A helical minibinder against a Teredinibacter DUF6795 protein

An arginine stands out from one strand of this site, its positive charge next to a patch of leucines and small residues. It belongs to the target, a DUF6795 domain-containing protein from Teredinibacter sp. KSP-S5-2. The structures and binding outcomes described here were all computed, and none was measured.

Target sequence: MSMLFPKKVCLFSGFTGQITFEGKPLPNVRVKRSYSFENKHTEEETTTDDQGYFTFESAWAKTRAPFIAQFVVEQHIYVYYQETEYQVWSAGKLLENEFGEFGEGVERLKSFSCELTEEIRSLRLRPGLALTNCRWE

Starting binder, 69 residues: NSDQPMKLLIELMEELLEELDDSDDDDKEEIAAELQAVAIFMIRNFKGASKSNRDKAKRLLTKIIRKLQ

The predicted pose of the binder on its target:
């Protein structure tokens, strides 16, 4: 792809996830996602449905960044429950494609869930990293 | 716990630096990209970290600069 044409890159993949607390789905809680790319910060909010599910759409951008610049998007997901902010997802997305923050070759998620009582852990996503208490398939 | 993210990032950084030393040229590029991403998160989590973990992070960041020149 020529550097003279802008290319479309995915800043945050869209998916549906479920929020639970002590194993129970949490309805009607605020979920915020944020992402930072090329010094621009974006935030979006939604709420969980009656079964604890939230949905975000994929976020796209067009860029003409030089090919030697490392593509990186700083991603976060926050859940607000009982006056506590839970940072359930913090990730560095290094691949430009949709679902690339989950590793090479991932084309969709079958599931995504975050149990708010779990401790965060670190994961290498090859390439990429996440600090998260979420699980996905 | 405001120090937990930095603790996890330090562990990741130490693992990545060890792998960088042991890897071939093709793998080094991917590891370097991951190191840069961890460094971004270390900077974001610096103020929430304990003094001990801030000091460790500074040493690791200096080491990365030397290795990636």
């Amino acid at each position: 792809m020529s550097m003279l044409f802008p290319k479309k890159v995915c800043l945050f993949s869209g998916f549906t996830g479920q929020i639970t607390f002590e194993g129970k789905p949490l309805p009607n809680v605020r979920v915020k996602r944020s992402y930072s790319f090329e010094n621009k910060h974006t935030e979006e909010e939604t709420t969980t449905d009656d079964q604890g599910y939230f949905t975000f759409e994929s976020a796209w951008a067009k860029t003409r960044a030089p090919f030697i610049a490392q593509f990186v998007v700083e991603q976060h997901i926050y859940v607000y429950y009982q006056e506590t902010e839970y940072q359930v997802w913090s990730a560095g997305k290094l691949l430009e494609n949709e679902f690339g923050e989950f590793g090479e070759g991932v084309e969709r998620l079958k599931s995504f869930s975050c149990e708010l009582t779990e401790e965060i852990r670190s994961l290498r996503l090859r390439p990429g990293l996440a600090l998260t208490n979420c699980r996905w398939e | 716990n405001s120090d937990q993210p930095m603790k996890l990032l330090i562990e990741l950084m130490e693992e990545l630096l060890e792998e960088l030393d042991d890897s071939d040229d093709d793998d080094k590029e991917e590891i370097a990209a991951e190191l840069q991403a961890v460094a971004i998160f270390m900077i974001r989590n610096f103020k929430g970290a304990s003094k001990s973990n801030r000091d460790k992070a500074k040493r690791l960041l200096t080491k990365i600069i030397r290795k990636l020149q």

That arginine, Arg124, began in salt bridges with Glu15 and Glu19 of the binder's first helix and Glu34 of its second. The first helix also laid leucines against the target's Ile120, Ser122 and Leu131. The second ran from the target's Pro127 loop past Leu129 and Val72 to Glu74. Each mutant was built on the running best, initially this design.

The first mutant changed proline 5 to arginine and was predicted to enhance affinity. Near the start of the first helix, the proline had only grazed the target's Ile120 and Leu131. Arginine lay against both and reached Gln87, hydrogen bonding to its backbone. A long aliphatic stem with a polar tip seems to suit this edge of the hydrophobic patch. This became the running best.

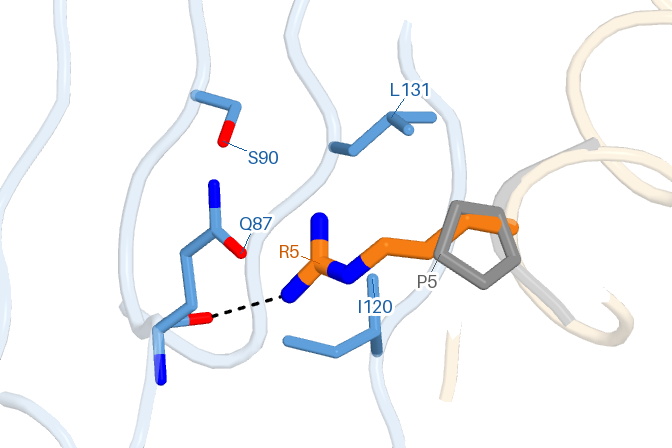
Proline 5 to arginine near target Gln87, Ile120 and Leu131, with the old side chain gray, the new one orange and target residues blue. In every panel, a dashed line is a polar contact in that particular model; the text counts only contacts that most of the models share.

Next came leucine 9 to tryptophan with phenylalanine 41 to methionine, and predicted affinity rose above the running best. Leu9 had touched the target's Leu131, whereas the broad indole also covered Ser90 and Ala130. On the second helix, methionine kept Glu74 and Ala91 but gave up the ring's other contacts, including Ser90. The two positions may share space over that strand, though neither mutation can be credited alone. Both were carried forward.

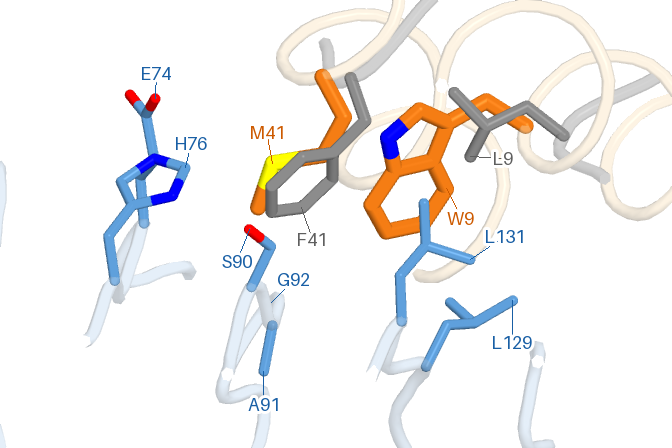
Leucine 9 to tryptophan and phenylalanine 41 to methionine, with target Glu74, Ser90, Ala91 and Leu131.

With alanine 33 to phenylalanine, affinity in silico fell far below the running best. This second-helix alanine had sat against the target's Gln70 and Leu94. The ring kept only Gln70, and the binder's Glu34 lost Leu94 too. Probably the helix lies too close here to admit a large side chain. Alanine stayed.

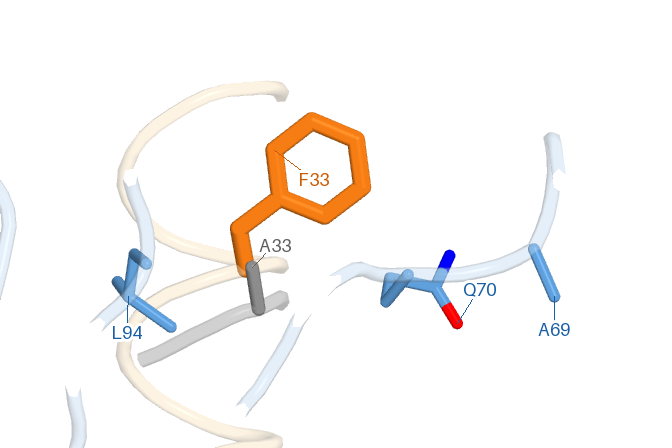
Alanine 33 to phenylalanine, with target Gln70 and Leu94.

Methionine 41 to tyrosine seemed to hurt predicted binding badly. Tyrosine retained the target's Glu74 and Ala91, added His76 and Ser90, and hydrogen bonded to the backbones of Gln75 and Ala91. Those contacts do not explain the loss, although a rigid ring with a partly buried hydroxyl could carry a cost. Methionine stayed.

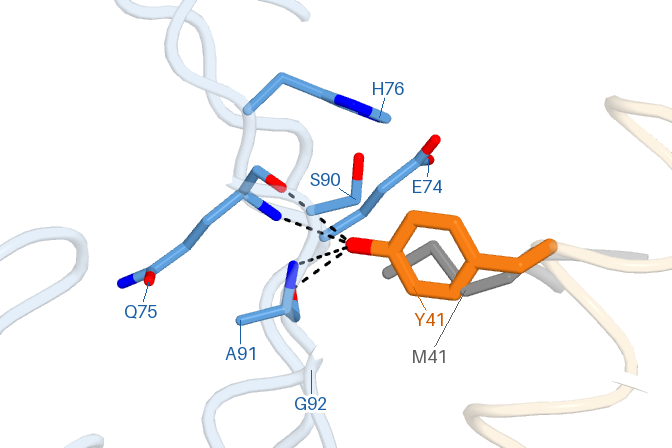
Methionine 41 to tyrosine, with target Glu74, Gln75, His76, Ser90 and Ala91.

Glutamate 15 to proline with arginine 44 to leucine was a predicted downgrade. Each removed a salt bridge, to the target's Arg124 and Glu74 respectively, though Leu44 still leaned on Glu74. Proline also lacks the amide hydrogen needed within a helix, and a local distortion might be why the binder's Leu12 left Arg124. The pair was dropped.

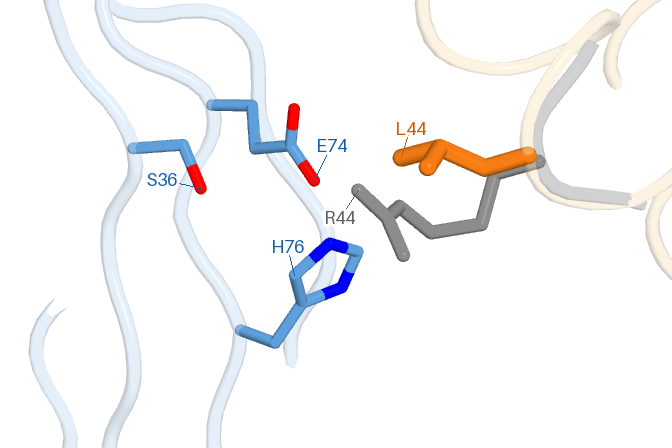
Arginine 44 to leucine, with target Glu74 and His76.

Arginine 5 to phenylalanine with leucine 8 to phenylalanine seemed not to matter for modelled binding. Phe5 lost the hydrogen bond to the target's Gln87 but kept the nonpolar contacts and added Ser90. Phe8 covered Ile120 and Leu131 as leucine had. This end of the first helix apparently has room for rings, but the running best was unchanged.

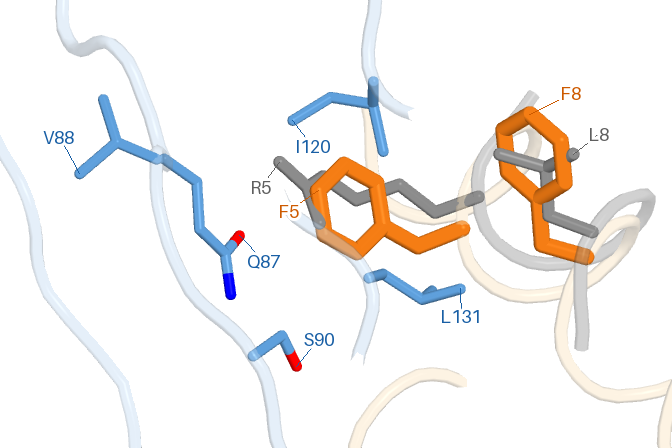
Arginine 5 and leucine 8 to phenylalanine, with target Gln87, Ser90, Ile120 and Leu131.

Tryptophan 9 to methionine with glutamate 34 to valine was predicted to reduce affinity sharply. The binder could no longer be placed reliably, so there were no new contacts to interpret. The mutations removed both the indole over the target's Ser90, Ala130 and Leu131 and a carboxylate at Arg124, plausibly weakening the hold of both helices. Neither was kept.

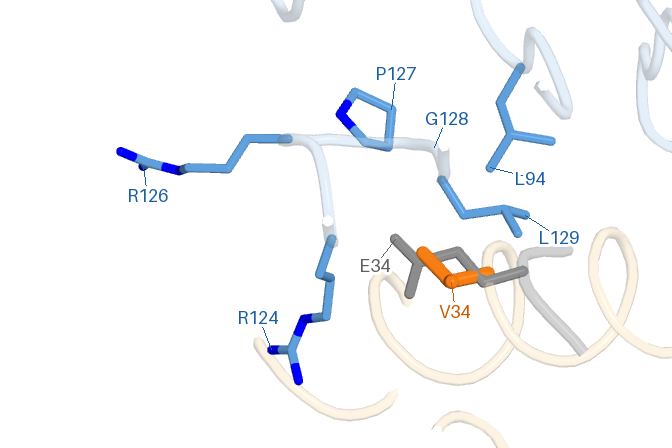
Glutamate 34 to valine, with target Leu94, Arg124 and Leu129.

Combining tryptophan 9 to arginine, leucine 16 to glutamate and glutamine 36 to arginine sank predicted affinity far below the running best. Arg9 hydrogen bonded to the target's Ser90 and kept Leu131, but left Ala130. Glu16, replacing a marginally engaged leucine, paired with Arg124 while the binder's Glu15 let go, so one salt bridge merely displaced another. Arg36 remained against Gln70. Putting a charge in the indole's largely nonpolar place is one likely cost. All were discarded.

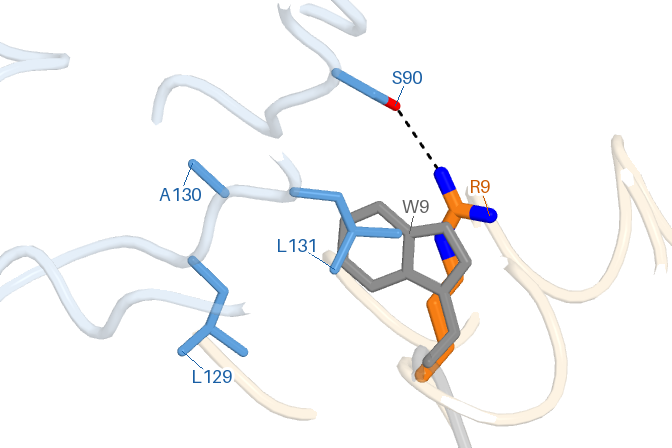
Tryptophan 9 to arginine, with target Ser90, Ala130 and Leu131.

With leucine 12 to asparagine, leucine 16 to glutamate and glutamate 19 to aspartate, computed affinity declined steeply. Leu12 had rested on the target's Ser122, Arg124 and Leu129, whereas asparagine offered only a hydrogen bond to Ser122. Asp19 kept its salt bridge to Arg124, and Glu16 again took over that of Glu15. This face of the first helix probably needs nonpolar cover more than extra acid. The set was dropped.

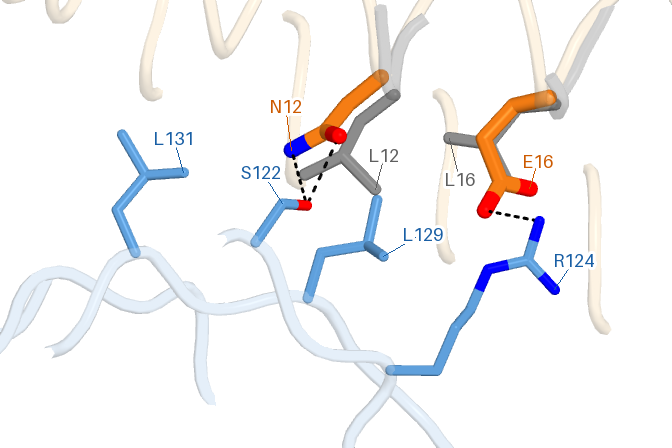
Leucine 12 to asparagine and leucine 16 to glutamate, with target Ser122, Arg124 and Leu129.

Leucine 12 to phenylalanine, leucine 16 to phenylalanine and glutamate 34 to leucine together appeared to damage predicted binding severely. Phe12 moved off the target's Arg124 and added Leu123 and Leu131, while Phe16 settled against Arg124 and Leu129. Leu34 kept Leu94 and Leu129 but could form no salt bridge. The added hydrophobic bulk may have crowded the arginine while removing a polar partner. None was retained.

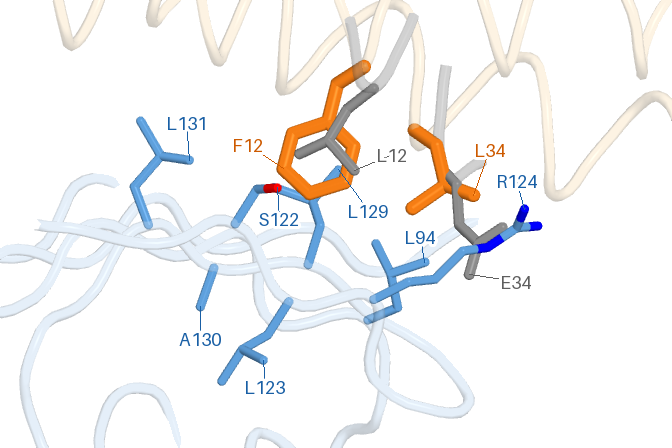
Leucine 12 to phenylalanine and glutamate 34 to leucine, with target Leu94, Ser122, Arg124 and Leu129.

Tryptophan 9 to arginine with glutamate 34 to glutamine amounted to a large predicted downgrade. Arg9 again bonded to the target's Ser90 and lost Ala130. Gln34 exchanged the Arg124 salt bridge for a hydrogen bond to the Pro127 backbone. The binder's Leu8 and Leu12 also left Ile120 and Ser122, suggesting a less well seated first helix. The running best stood.

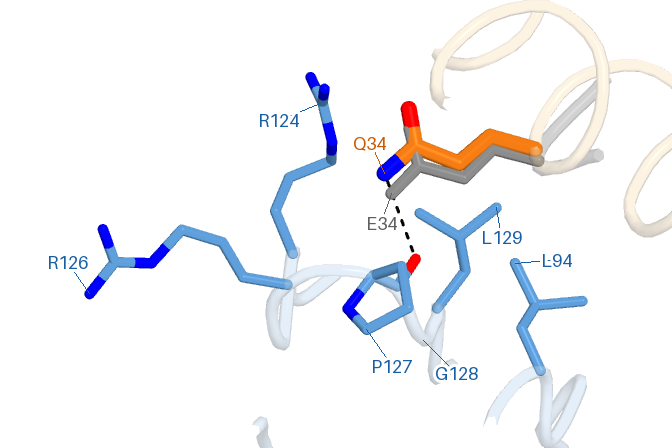
Glutamate 34 to glutamine, with target Arg124, Pro127 and Leu129.

Glutamate 34 to arginine with alanine 37 to isoleucine made little apparent difference to predicted binding. Arg34 brought a like charge close to the target's Arg124, but hydrogen bonded to the Pro127 backbone and lay along Pro127 and Leu129. A helical turn further on, Ile37 filled space against Gly92 and Leu94 that alanine had only skimmed. These gains may have offset the repulsion. The pair was not adopted.

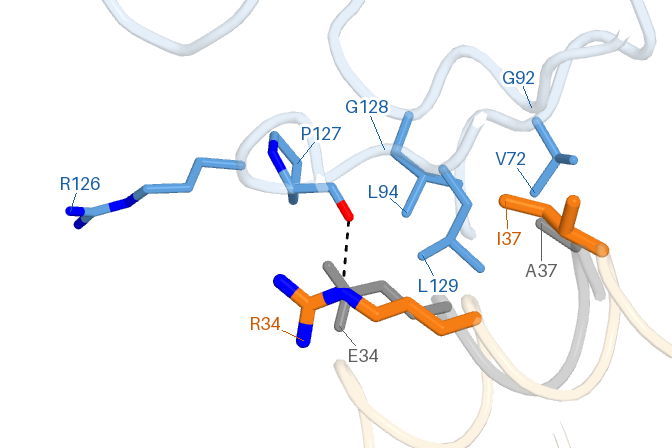
Glutamate 34 to arginine and alanine 37 to isoleucine, with target Gly92, Leu94, Pro127 and Leu129.

Glutamate 19 to arginine, glutamate 34 to serine and methionine 41 to lysine were together strongly affinity-reducing in the model. The binder took a different pose. Arg19 and Ser34 made no salt bridge to the target's Arg124, Ser34 had no lasting contact at all, and Lys41 only brushed Glu74. Stripping acids from around the arginine plausibly helped dislodge the binder. All were dropped.

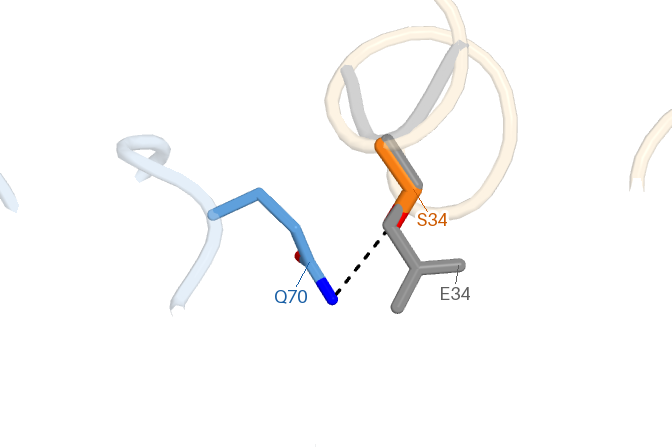
Glutamate 34 to serine near target Gln70, with the old binder laid onto the new pose.

With serine 2 to aspartate, glutamate 19 to aspartate and arginine 44 to serine, predicted affinity climbed above the running best. Position 2 made no stable target contact before or after, and Asp19 preserved the bridge to the target's Arg124. Ser44 replaced the salt bridge to Glu74 with a hydrogen bond. Elsewhere, the binder's Trp9 gained Leu129 and Ala37 gained Leu94, hinting at closer seating that cannot be assigned to any one mutation. This became the running best.

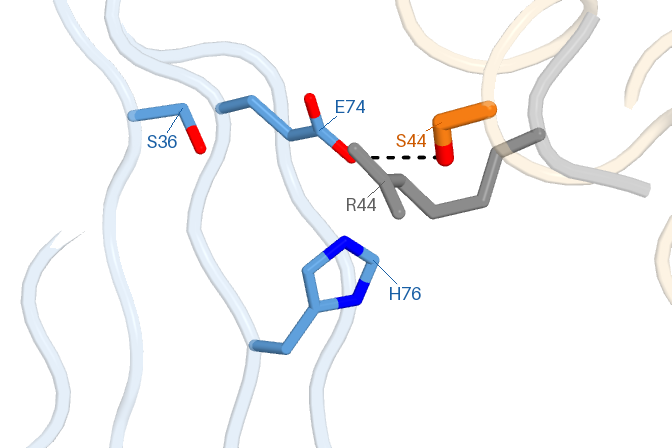
Arginine 44 to serine, with target Glu74 and His76.

After glutamate 11 to glycine, isoleucine 31 to leucine and leucine 61 to methionine, affinity in silico was on par with the running best. These positions, one in each helix, had made no sustained target contact, and afterwards only Leu31 grazed the target's Arg124. That fits an essentially undisturbed interface. They were not kept.

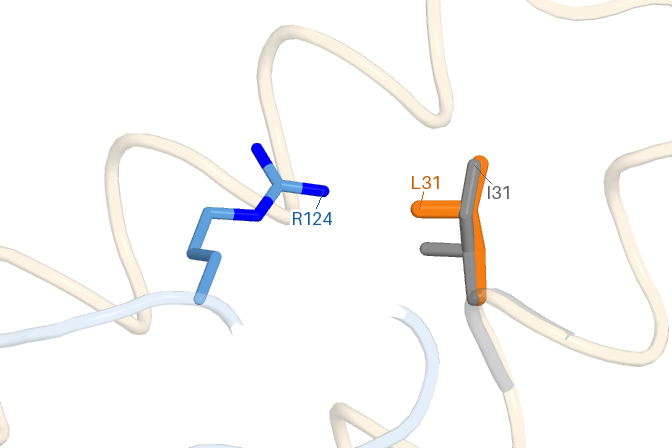
Isoleucine 31 to leucine, with target Arg124.

Glutamate 34 to isoleucine, on its own, seemed very harmful to predicted binding. Glutamate had touched the target's Leu94 and Leu129, paired with Arg124 and hydrogen bonded to the Gly128 backbone. Isoleucine retained only Leu129, and the binder's Glu30 and Ala33 lost Pro127 and Leu94. A branched nonpolar side chain apparently cannot replace a long one whose polar tip engages the loop. Glutamate stayed.

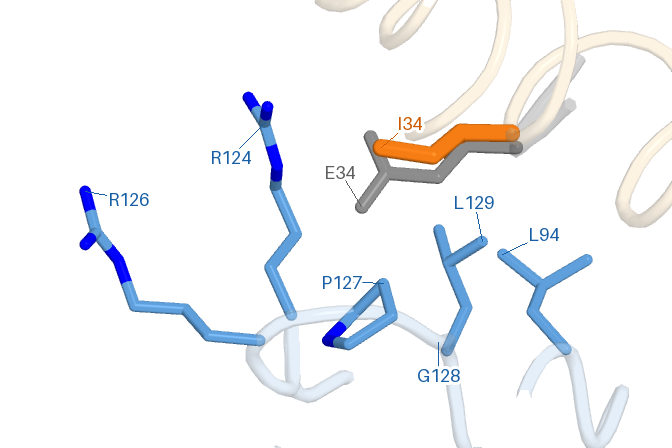
Glutamate 34 to isoleucine, with target Leu94, Arg124, Gly128 and Leu129.

Arginine 5 to glycine, alanine 37 to glycine and methionine 41 to phenylalanine made for a major predicted downgrade. Gly5 lost the target's Gln87 and nearly all contact with Leu131, and Gly37 lost Leu94. Glycine also tends to destabilize helices. Phe41 added His76 and Gly92, which evidently did not compensate. The set was discarded.

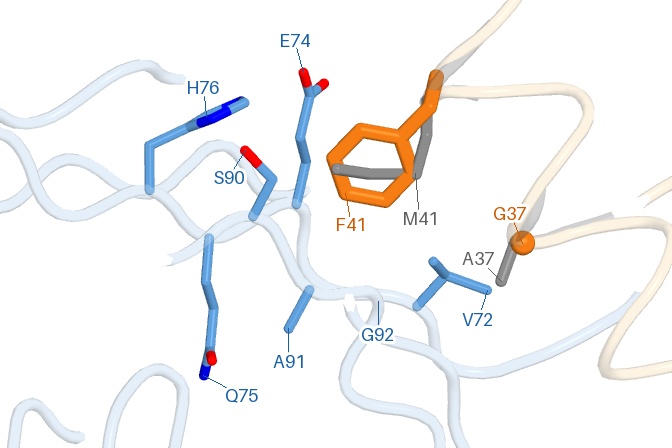
Alanine 37 to glycine and methionine 41 to phenylalanine, with target Val72, Glu74, His76 and Gly92.

Glutamate 34 to glutamine, glutamine 36 to lysine and valine 38 to leucine appeared to leave predicted binding about where it was. Gln34 gave up glutamate's contacts for a hydrogen bond to the target's Pro127 backbone, while Lys36 and Leu38 drew back from Gln70 and Leu129. The thinner contacts do not account for the level result. It does suggest that the salt bridge from position 34 is dispensable, and that the earlier Gln34 mutant suffered mainly from its Arg9. The running best was unchanged.

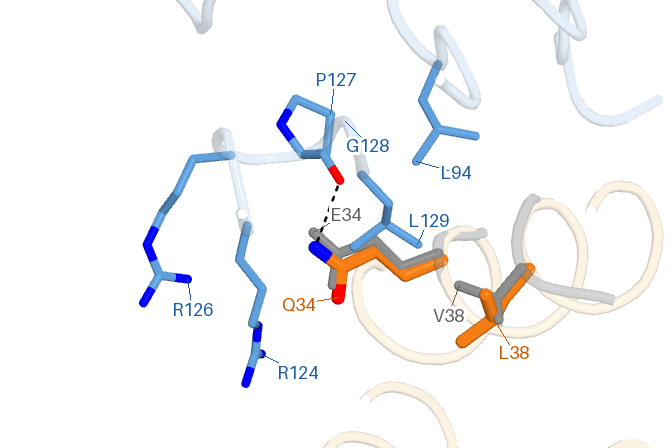
Glutamate 34 to glutamine and valine 38 to leucine, with target Arg124, Pro127 and Leu129.

Leucine 8 to valine with methionine 41 to glutamine was predicted to reduce affinity. The shorter valine kept the target's Leu131 but no longer reached Ile120. Gln41 traded methionine's packing against Glu74, Ser90 and Ala91 for a hydrogen bond to the Ala91 backbone, and the binder's Trp9 lost Leu129 and Ala130. Reduced nonpolar cover is the likely cause. Neither mutation was kept.

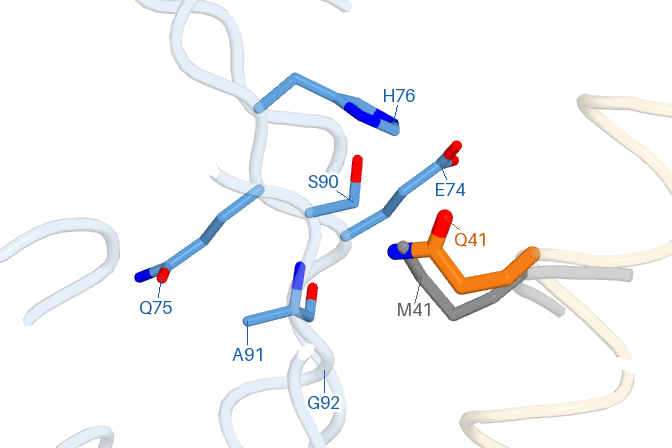
Methionine 41 to glutamine, with target Glu74, Ser90 and Ala91.

The best design overall therefore carried Asp2, Arg5, Trp9, Asp19, Met41 and Ser44. It was predicted to bind far better than the starting design, with a confidently modelled interface.

Final sequence: NDDQRMKLWIELMEELLEDLDDSDDDDKEEIAAELQAVAIMMISNFKGASKSNRDKAKRLLTKIIRKLQ

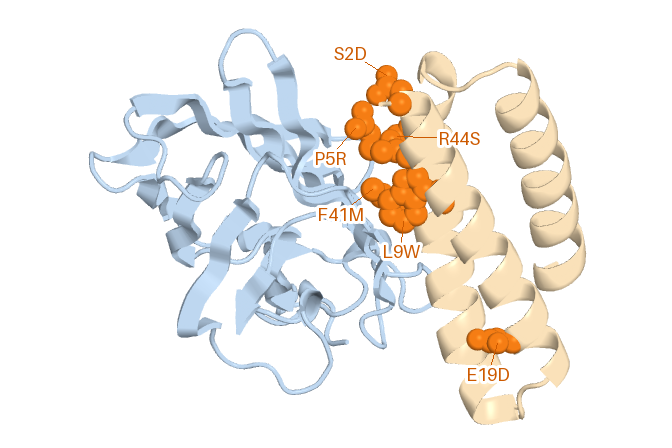
The final complex, with the target pale blue, the binder pale orange and side chains that differ from the start as orange spheres.

The predictions favor broad nonpolar cover of the target's Ile120 and its Leu129 to Leu131 strand, supplied by the binder's Leu8, Trp9, Leu12 and Leu16. Position 5 suits a side chain large enough to reach the target's Gln87, with arginine preferred to proline. Around the target's Arg124, they favor acids at binder positions 15 and 19 and a long, polar-tipped residue at 34. Glutamate there engages both the arginine and the loop backbone, while glutamine and arginine were tolerated alongside certain other mutations. Further along the second helix, they favor a small alanine at 33, some nonpolar contact with the target's Leu94 from 37, flexible methionine at 41, and a hydrogen bond to the target's Glu74 from serine at 44.

The clearest things to avoid, each tested alone, are phenylalanine at 33, isoleucine at 34 and tyrosine at 41. Combined mutants also argue against replacing Trp9, putting polar residues at 12, 16 or 41, and introducing proline or glycine into the contacting helical faces. Extra hydrogen bonds and salt bridges generally did not raise predicted affinity when they came at the expense of nonpolar packing.